# Side-chain swaps in a minibinder against a DUF317 protein

The target was a DUF317 domain-containing protein from Actinomycetes, and the sequence used may represent just one domain of it. Its binding site combined a patch of strands, bearing aliphatic, aromatic and charged side chains, with neighboring loops and a stretch near the C-terminus.

Target sequence: MVPEFRPSDAWFADWPFDVSTLVRMAATVSAAGDAVPEFLATLTRDESADGVYYRGGYYVEVSGDEPGEQWRIILGSAGEDGFDSVLSAADDLVEALRAAPDDVRLTWQELPATRAPG

The starting design was a minibinder of 70 residues: QLYVRVMLVKPNIDFKVGDDPPVKVDLYVFELEPGRYVVAALDKDGNSVRPMLVTAKTPEEAAEKFLKAQ

Modelled complex:
């Protein structure tokens, strides 16, 4: 059973909600069978870079797809709606993992909020 | 406190999404580390139209690669 992403109050409170916003979060996924590759197949693959994908409002960077059963997935977006876009990406990943085997594991890591130097 | 450097590299350019008419965006470049950038096309309200992770030598090169990939 995979947990939905629930942002911490502290992380949410750090957002400037302006053009200087860059939101990133990491998902570590294991025992997912084909669910991660199938999720990635719904995205546009960046043909110039391995493990990079995008959809209208967010990008995805993945690693760990070959020798191990563990995936590291960065979900990212920018701008005033960057936080909402990353939450959308997280929801898309969770939905894709519903097709994964019962022993699938997912953990989330909030990455620090970013802003322009003041 | 940790900051990512952000630069407005190309203001008010036409950006095409699919077959729809182009929309006006500003291209912002975020330096994650030397050589790795996120490029974001932000509309007039500051909402992200298309963010993309790009390997490049400079923020300007990152923006050019972003536009070429569209």
């Amino acid at each position: 059973m995979v947990p939905e992403f629930r942002p911490s109050d502290a992380w949410f409170a750090d957002w400037p909600f302006d053009v200087s916003t860059l939101v990133r979060m990491a998902a570590t996924v294991s025992a997912a069978g084909d669910a991660v590759p199938e999720f990635l197949a719904t995205l546009t693959r960046d043909e110039s870079a391995d493990g990079v994908y995008y959809r209208g409002g967010y990008y995805v960077e993945v690693s760990g797809d070959e020798p191990g059963e563990q995936w590291r997935i960065i979900l990212g977006s920018a701008g005033e709606d960057g936080f909402d876009s990353v939450l959308s990406a997280a929801d898309d990943l969770v939905e894709a993992l519903r097709a994964a085997p019962d022993d699938v594991r997912l953990t989330w890591q909030e990455l620090p909020a970013t802003r322009a130097p003041g | 406190q940790l900051y990512v450097r952000v630069m407005l590299v190309k203001p008010n350019i036409d950006f095409k999404v699919g077959d729809d008419p182009p929309v006006k965006v500003d291209l912002y470049v975020f330096e994650l580390e030397p050589g790795r950038y996120v490029v974001a096309a932000l509309d007039k309200d500051g909402n992200s139209v298309r963010p993309m992770l790009v390997t490049a030598k400079t923020p300007e090169e990152a923006a050019e690669k972003f536009l070429k990939a569209q």

In the starting complex, binder strand residues Y28, F30, V38 and L42 covered a surface formed by target V19 to L22, Y59, A78 and G79. The binder's fourth strand, including R50 to L53, lay against the target region from V52 to E61. The binder loop from G46 to S48 met target E80 and D81, while the binder's N-terminus rested along target P112 to A116.

All structures and changes in binding described here were computed, with none measured in an experiment. Each variant was compared with the parent sequence, meaning the best design up to that point.

## L53K

The L53K variant was predicted to bind worse than the starting design. Binder L53, in the fourth strand, had rested against target V52, Y59 and E61. Although lysine can pair with glutamate, this variant could not be placed reliably on the target. A likely explanation was that a charge was poorly suited to the nonpolar surface of the valine and the tyrosine ring.

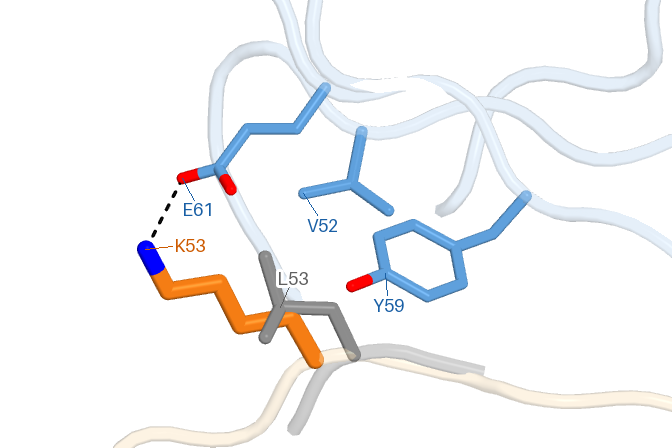
Binder swap L53K beside target V52, Y59 and E61, with the old side chain in gray, the new one in orange and target residues in blue. Dashes in these pictures mark polar contacts in a single prediction; the discussion ignores those that don't recur across predictions.

## V6L/R50D

Computed binding went down with V6L/R50D. Binder V6, in the first strand, had contacted target A116, and binder R50, in the fourth, had lain against target Y54. One swap added bulk and the other reversed a charge, but no dependable complex emerged, so their effects could not be separated.

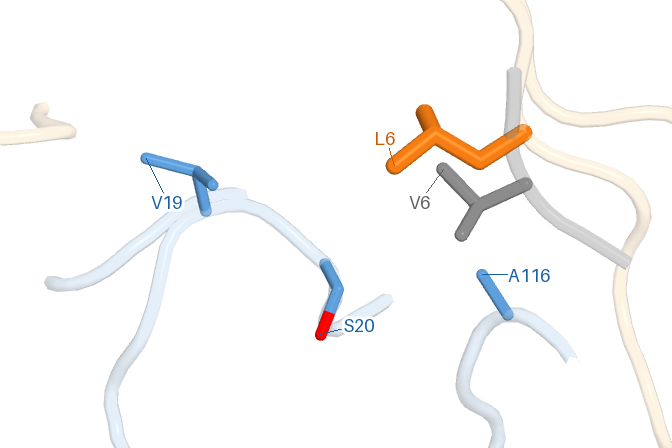
Binder swap V6L with target V19, S20 and A116.

## F30W

The F30W variant ranked about level with the parent sequence. Like phenylalanine, tryptophan at this second-strand position covered target S20, T21, L22 and A78, and it added a hydrogen bond to the S20 backbone. Binder S48 also gained hydrogen bonds to target S77, D81 and the A78 backbone. The site evidently had room for a larger ring, yet the extra bonds brought no predicted advantage, and F30 was retained.

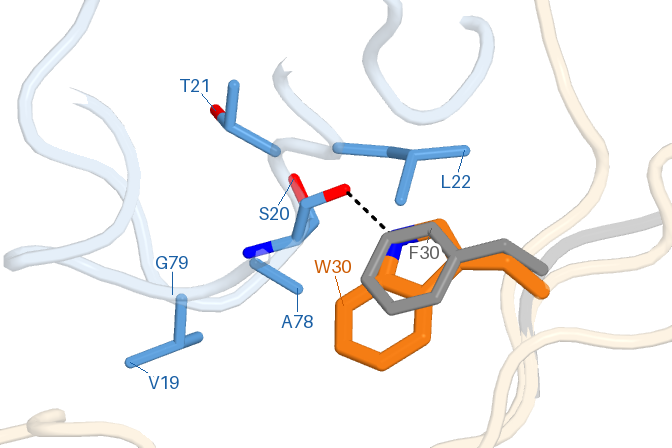
Binder swap F30W among target V19 to L22, A78 and G79.

## N47D/F66L

Swapping in N47D/F66L left computed binding essentially unchanged. Binder loop residue 47 still touched target D81, although aspartate now placed like charges close together. Binder residue 66, in the helix, had no lasting contact with the target in either form. Elsewhere, binder R50 gained a hydrogen bond to target Y54. Any repulsion appeared to be mild or offset, and neither swap was kept.

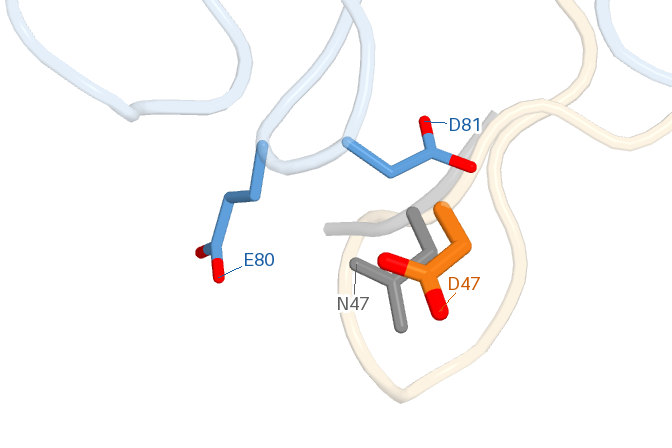
Binder swap N47D next to target E80 and D81.

## Q1E

With Q1E, the binder was predicted to bind about as well as before. Its N-terminal glutamine had only grazed target R115, whereas glutamate formed a salt bridge with it. Ion pairs at chain ends often contribute little because water competes for both charges, which may have applied here. The parent sequence stayed the same.

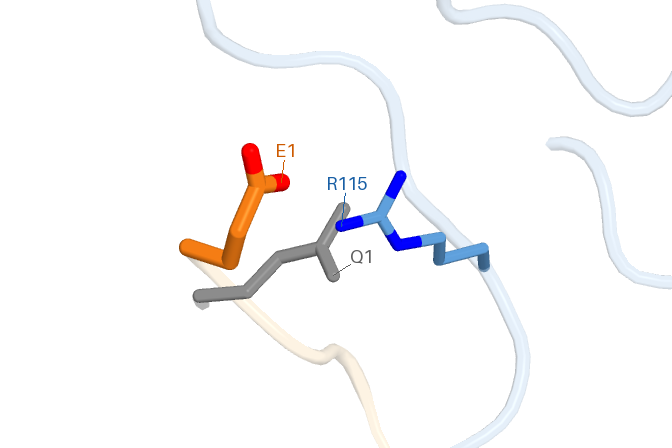
Binder swap Q1E with target R115.

## R50A

R50A made no appreciable difference to the ranking and was not adopted. Shortening the binder's arginine removed its contact with target Y54 and left only a glancing approach to target G56. The long side chain therefore seemed dispensable. By inference, the earlier V6L/R50D loss owed more to the added aspartate or leucine than to the missing arginine.

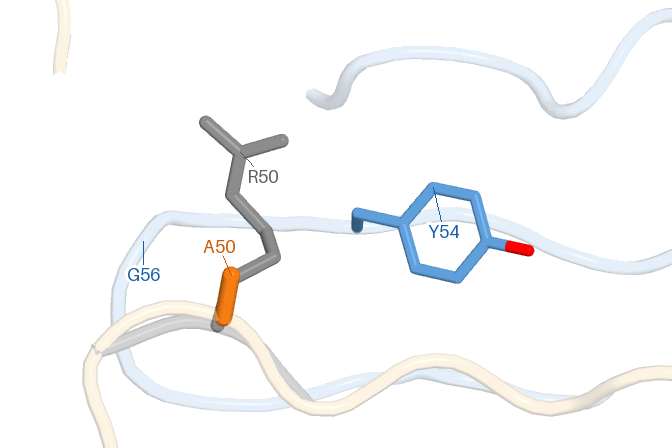
Binder swap R50A near target Y54 and G56.

## F30M/G46S

The F30M/G46S variant ranked lower than the parent sequence. Binder F30 had covered target S20 to L22 and A78, while binder G46 had made a backbone-to-backbone hydrogen bond with target E80. The variant had no well-defined binding position. Methionine lacks a flat ring, and serine disfavors some loop conformations open to glycine, so either swap could have been responsible.

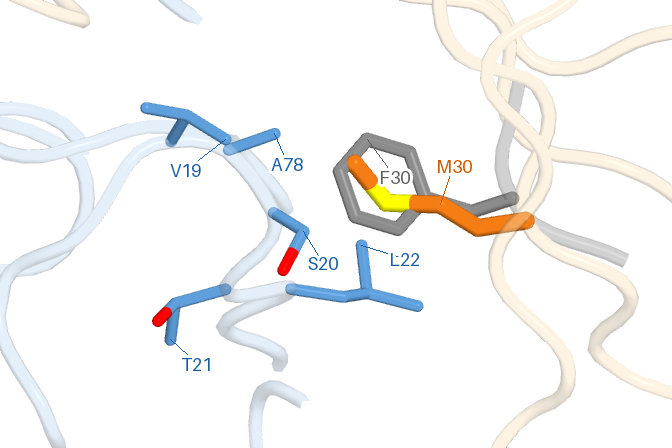
Binder swap F30M with target V19 to L22 and A78.

## V38F

V38F lowered computed binding. Binder V38, in the third strand, had fitted against target L22 and Y59, and with phenylalanine the arrangement of the complex became uncertain. Both side chains are hydrophobic, so size or shape was the probable cause: the ring may have held the surfaces apart.

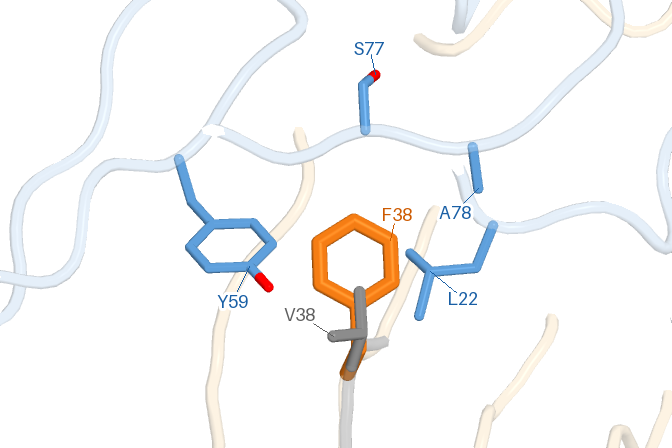
Binder swap V38F beside target L22, Y59, S77 and A78.

## V49H

The V49H variant was predicted to bind much like the parent sequence. Binder V49, in the fourth strand, had brushed target G56 and G57, and histidine made only slight contact with G56. New hydrogen bonds joined binder S48 to target D81 and the A78 backbone, and linked the backbones of binder R50 and target G56. They did not lift the ranking, so the starting design remained the parent sequence.

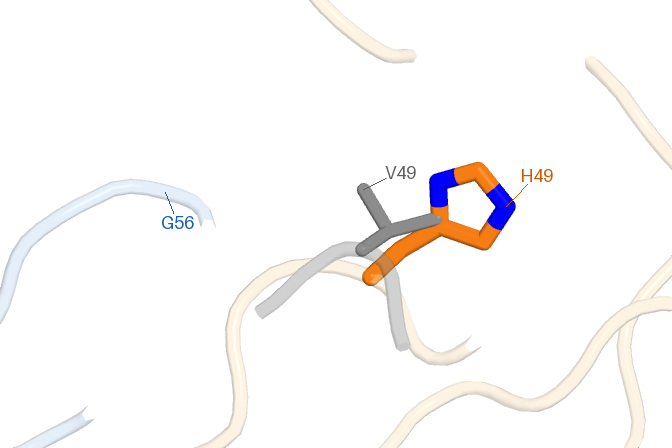
Binder swap V49H near target G56.

## V4I/L53P

Computed binding went up sharply with V4I/L53P. Binder I4, in the N-terminal loop, touched target T114 as valine had, and binder P53 kept the leucine's contacts with target V52, Y59 and E61. Binder P51 gained contact with target Y59, while the salt bridge between binder R36 and target E61 disappeared.

These modest changes did not explain so large a gain. The compact, rigid proline may have seated the fourth strand more favorably, but neither swap was tested alone. Both were carried forward in the new parent sequence.

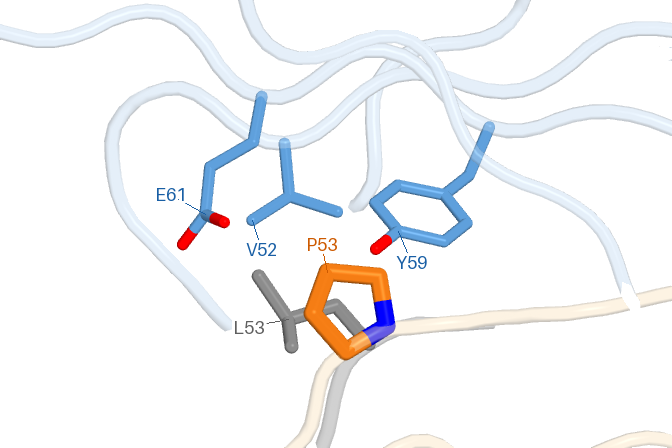
Binder swap L53P against target V52, Y59 and E61.

## G46N/S48F

The G46N/S48F variant ranked far lower than the new parent sequence. Binder G46 and S48 had used their backbones to hydrogen bond with target E80 and D81, respectively, and neither replacement stayed in contact with the target. Binder M52 also lost target D46, and binder P53 lost target E61. Larger side chains plausibly displaced the loop and disturbed the adjoining strand, although the share of each swap was unknown.

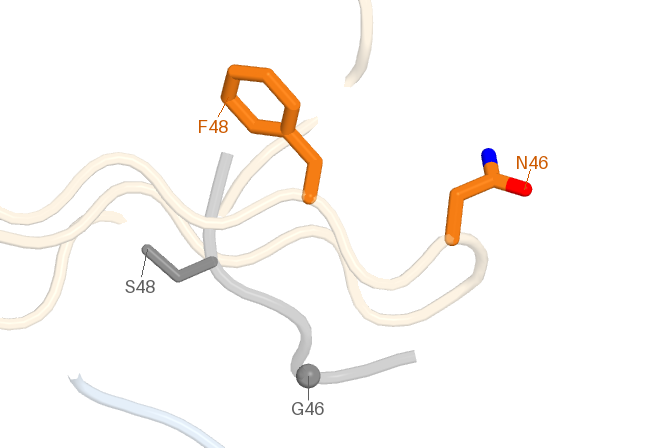
Binder swaps G46N/S48F, with the old binder laid onto the new pose and no target residue near enough to be drawn.

## Y28F/F30N

With Y28F/F30N, the binder was predicted to bind far worse. In its second strand, residue 28 shifted from target V19 to S20, and N30 retained only target L22 from the broad patch that F30 had covered. Binder L2 lost target P112, and the returning salt bridge between binder R36 and target E61 did not compensate. A need for an aromatic ring at binder position 30 would fit the tryptophan, methionine and asparagine variants, though Y28F may also have contributed.

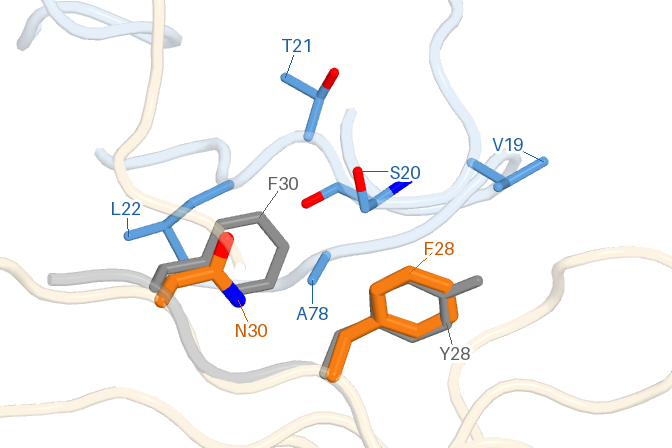
Binder swaps Y28F/F30N with target V19 to L22 and A78.

## A40W/P53T

Computed binding fell steeply with A40W/P53T. Binder A40, in the third strand, had lightly touched target A78, and binder P53 had sat against target V52, Y59 and E61. No trustworthy placement was found for the variant. Tryptophan may have overfilled the space, or threonine may have given up proline's rigidity and nonpolar fit, or both.

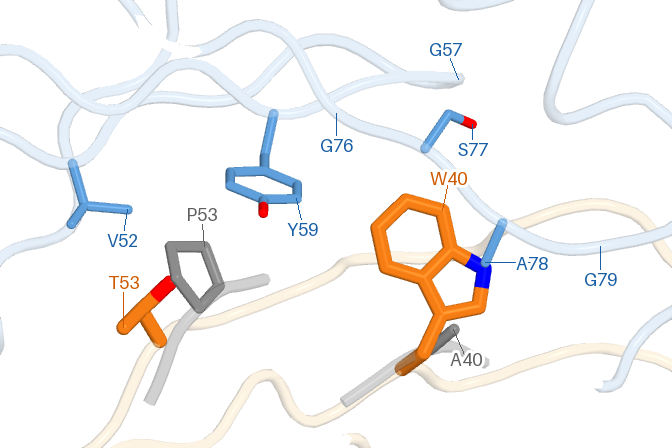
Binder swaps A40W/P53T near target V52, G57, Y59 and G76 to G79.

## L2N

The L2N variant ranked about the same as the parent sequence and was set aside. Binder L2, in the N-terminal loop, had leaned on target P112, whereas asparagine merely skimmed target P112 and T114. This hydrophobic contact at the edge of the interface apparently mattered little.

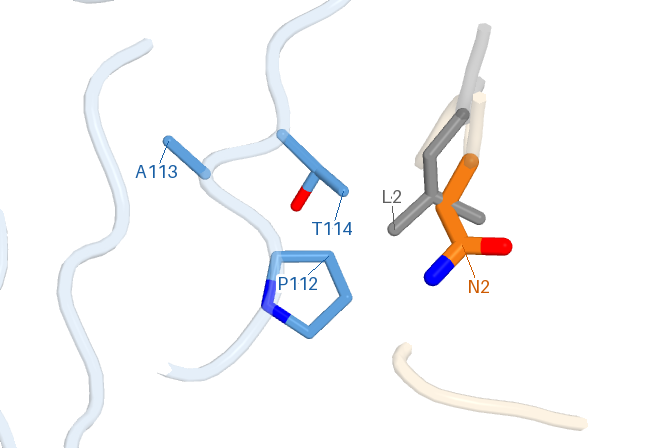
Binder swap L2N alongside target P112, A113 and T114.

## V6Y/R50Y

V6Y/R50Y was predicted to bind worse. In this parent sequence, binder V6 contacted target S20 and binder R50 contacted target Y54, and each tyrosine kept the same partner. The contacts thus offered no explanation for the decline, and neither swap was retained.

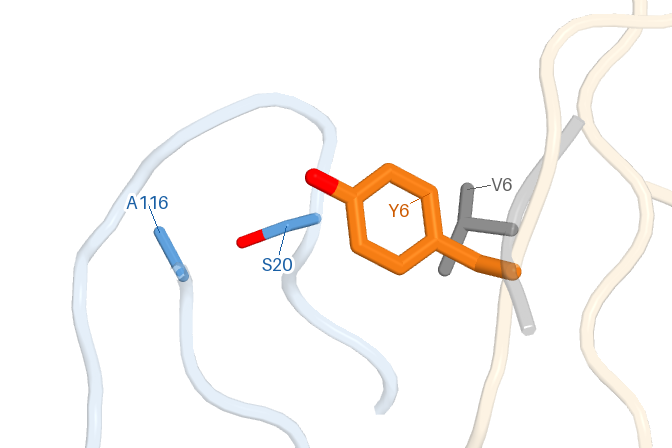
Binder swap V6Y with target S20 and A116.

## I4Y/P51F

The I4Y/P51F variant ranked far lower. Binder I4 had touched target T114, while binder P51, in the fourth strand, had nestled against target G57, Y58, Y59 and S77. With aromatic rings at both positions, the binder had no convincing orientation on the target. Crowding was plausible, but this pair alone could not show where.

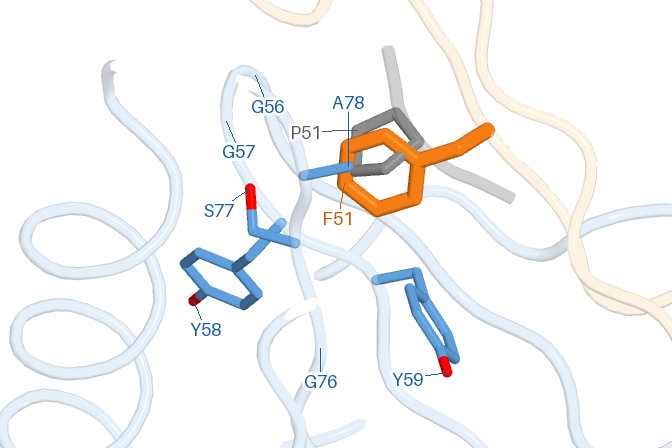
Binder swap P51F, from I4Y/P51F, among target G56 to Y59 and G76 to A78.

## P51F

On its own, P51F also sent computed binding far down. The proline's contacts with target G57 to Y59 and S77 again gave way to an uncertain complex. This swap was therefore sufficient for a large loss, probably because the ring could not fit so close to the target. The effect of I4Y remained unknown.

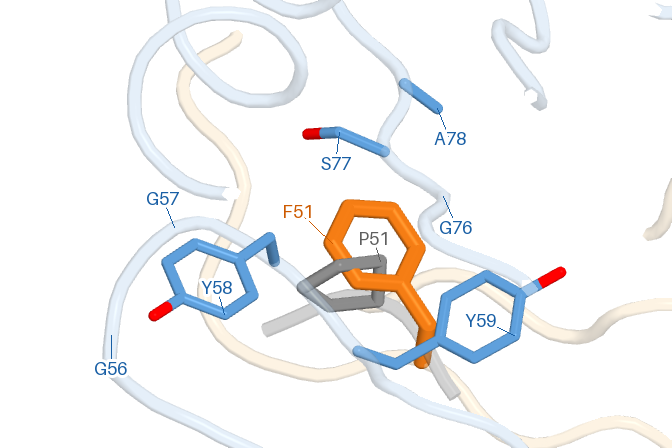
Binder swap P51F alone, with target G56 to Y59 and G76 to A78.

## S48L/R50L

The S48L/R50L variant was predicted to bind far worse. The backbone of binder S48 had hydrogen bonded to target D81, and binder R50 had rested on target Y54, but the leucines' contacts could not be assigned with confidence. Suspicion fell mainly on position 48, since R50A had been tolerated in the starting design and G46N/S48F had also fared badly. No variant isolated S48, however.

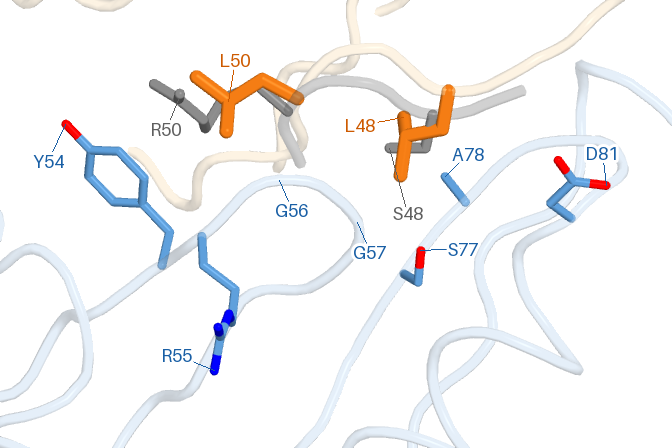
Binder swaps S48L/R50L near target Y54 to G57, S77, A78 and D81.

## P51V

The P51V variant ranked higher than the parent sequence and replaced it. Binder V51 kept contact with target Y59 and S77, gave up G57 and Y58, and reached A78. Binder S48 now touched target G57 and gained hydrogen bonds to target S77 and D81. Valine is compact and well suited to strands, so it may have fitted where phenylalanine could not while letting the preceding loop settle against the target.

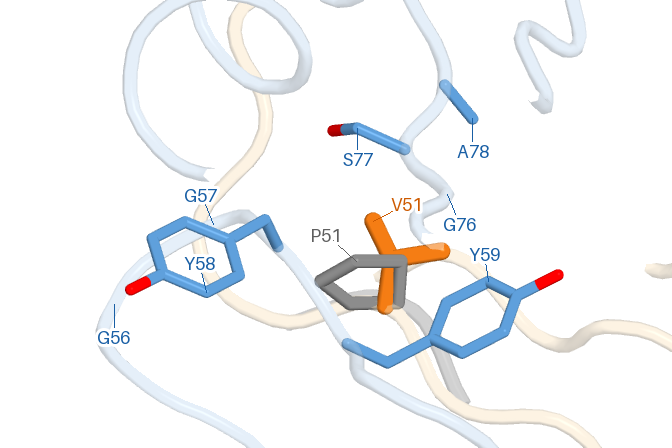
Binder swap P51V among target G56 to Y59 and G76 to A78.

## The final design: V4I/P51V/L53P

The best design carried V4I/P51V/L53P. It was predicted to bind far better than the starting design, and its interface was modelled with confidence.

Final sequence: QLYIRVMLVKPNIDFKVGDDPPVKVDLYVFELEPGRYVVAALDKDGNSVRVMPVTAKTPEEAAEKFLKAQ

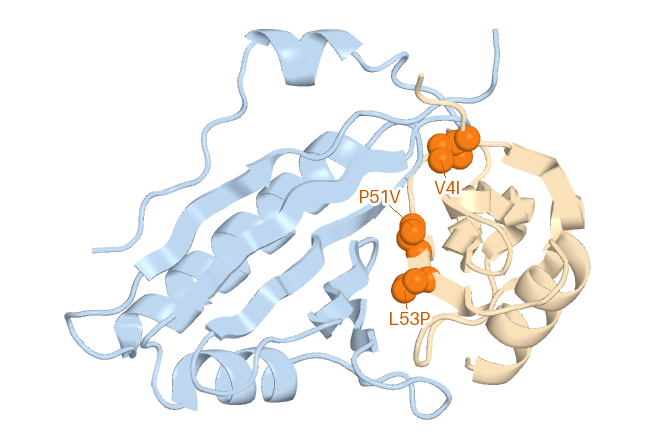
The whole final complex, with the target in pale blue, the binder in pale orange and the side chains that differ from the start as orange spheres.

## What this target wanted from a binder

The predictions favored compact, nonpolar side chains around target Y59: valine at binder positions 38 and 51, and proline at 53. The gain with proline came together with isoleucine at binder position 4, against target T114, and could not be assigned to either alone. At binder position 30, phenylalanine or tryptophan suited the patch formed by target S20 to L22 and A78, while binder Y28 and L42 covered nearby target V19.

The favored designs also kept small residues in the binder loop, with G46 bonded to the backbone of target E80 and S48 ultimately bonded to target S77, D81 and S85. Binder positions 1, 2, 47 and 49 tolerated the swaps tried, as did position 50 with alanine, and an added salt bridge or hydrogen bond did not by itself ensure a higher rank.

The clearest choices to avoid were phenylalanine at binder position 38 or 51 and lysine at 53. Less certainly, because the swaps came in pairs, the predictions also disfavored removing the ring at binder position 30 or enlarging binder residues 6, 40, 46 and 48.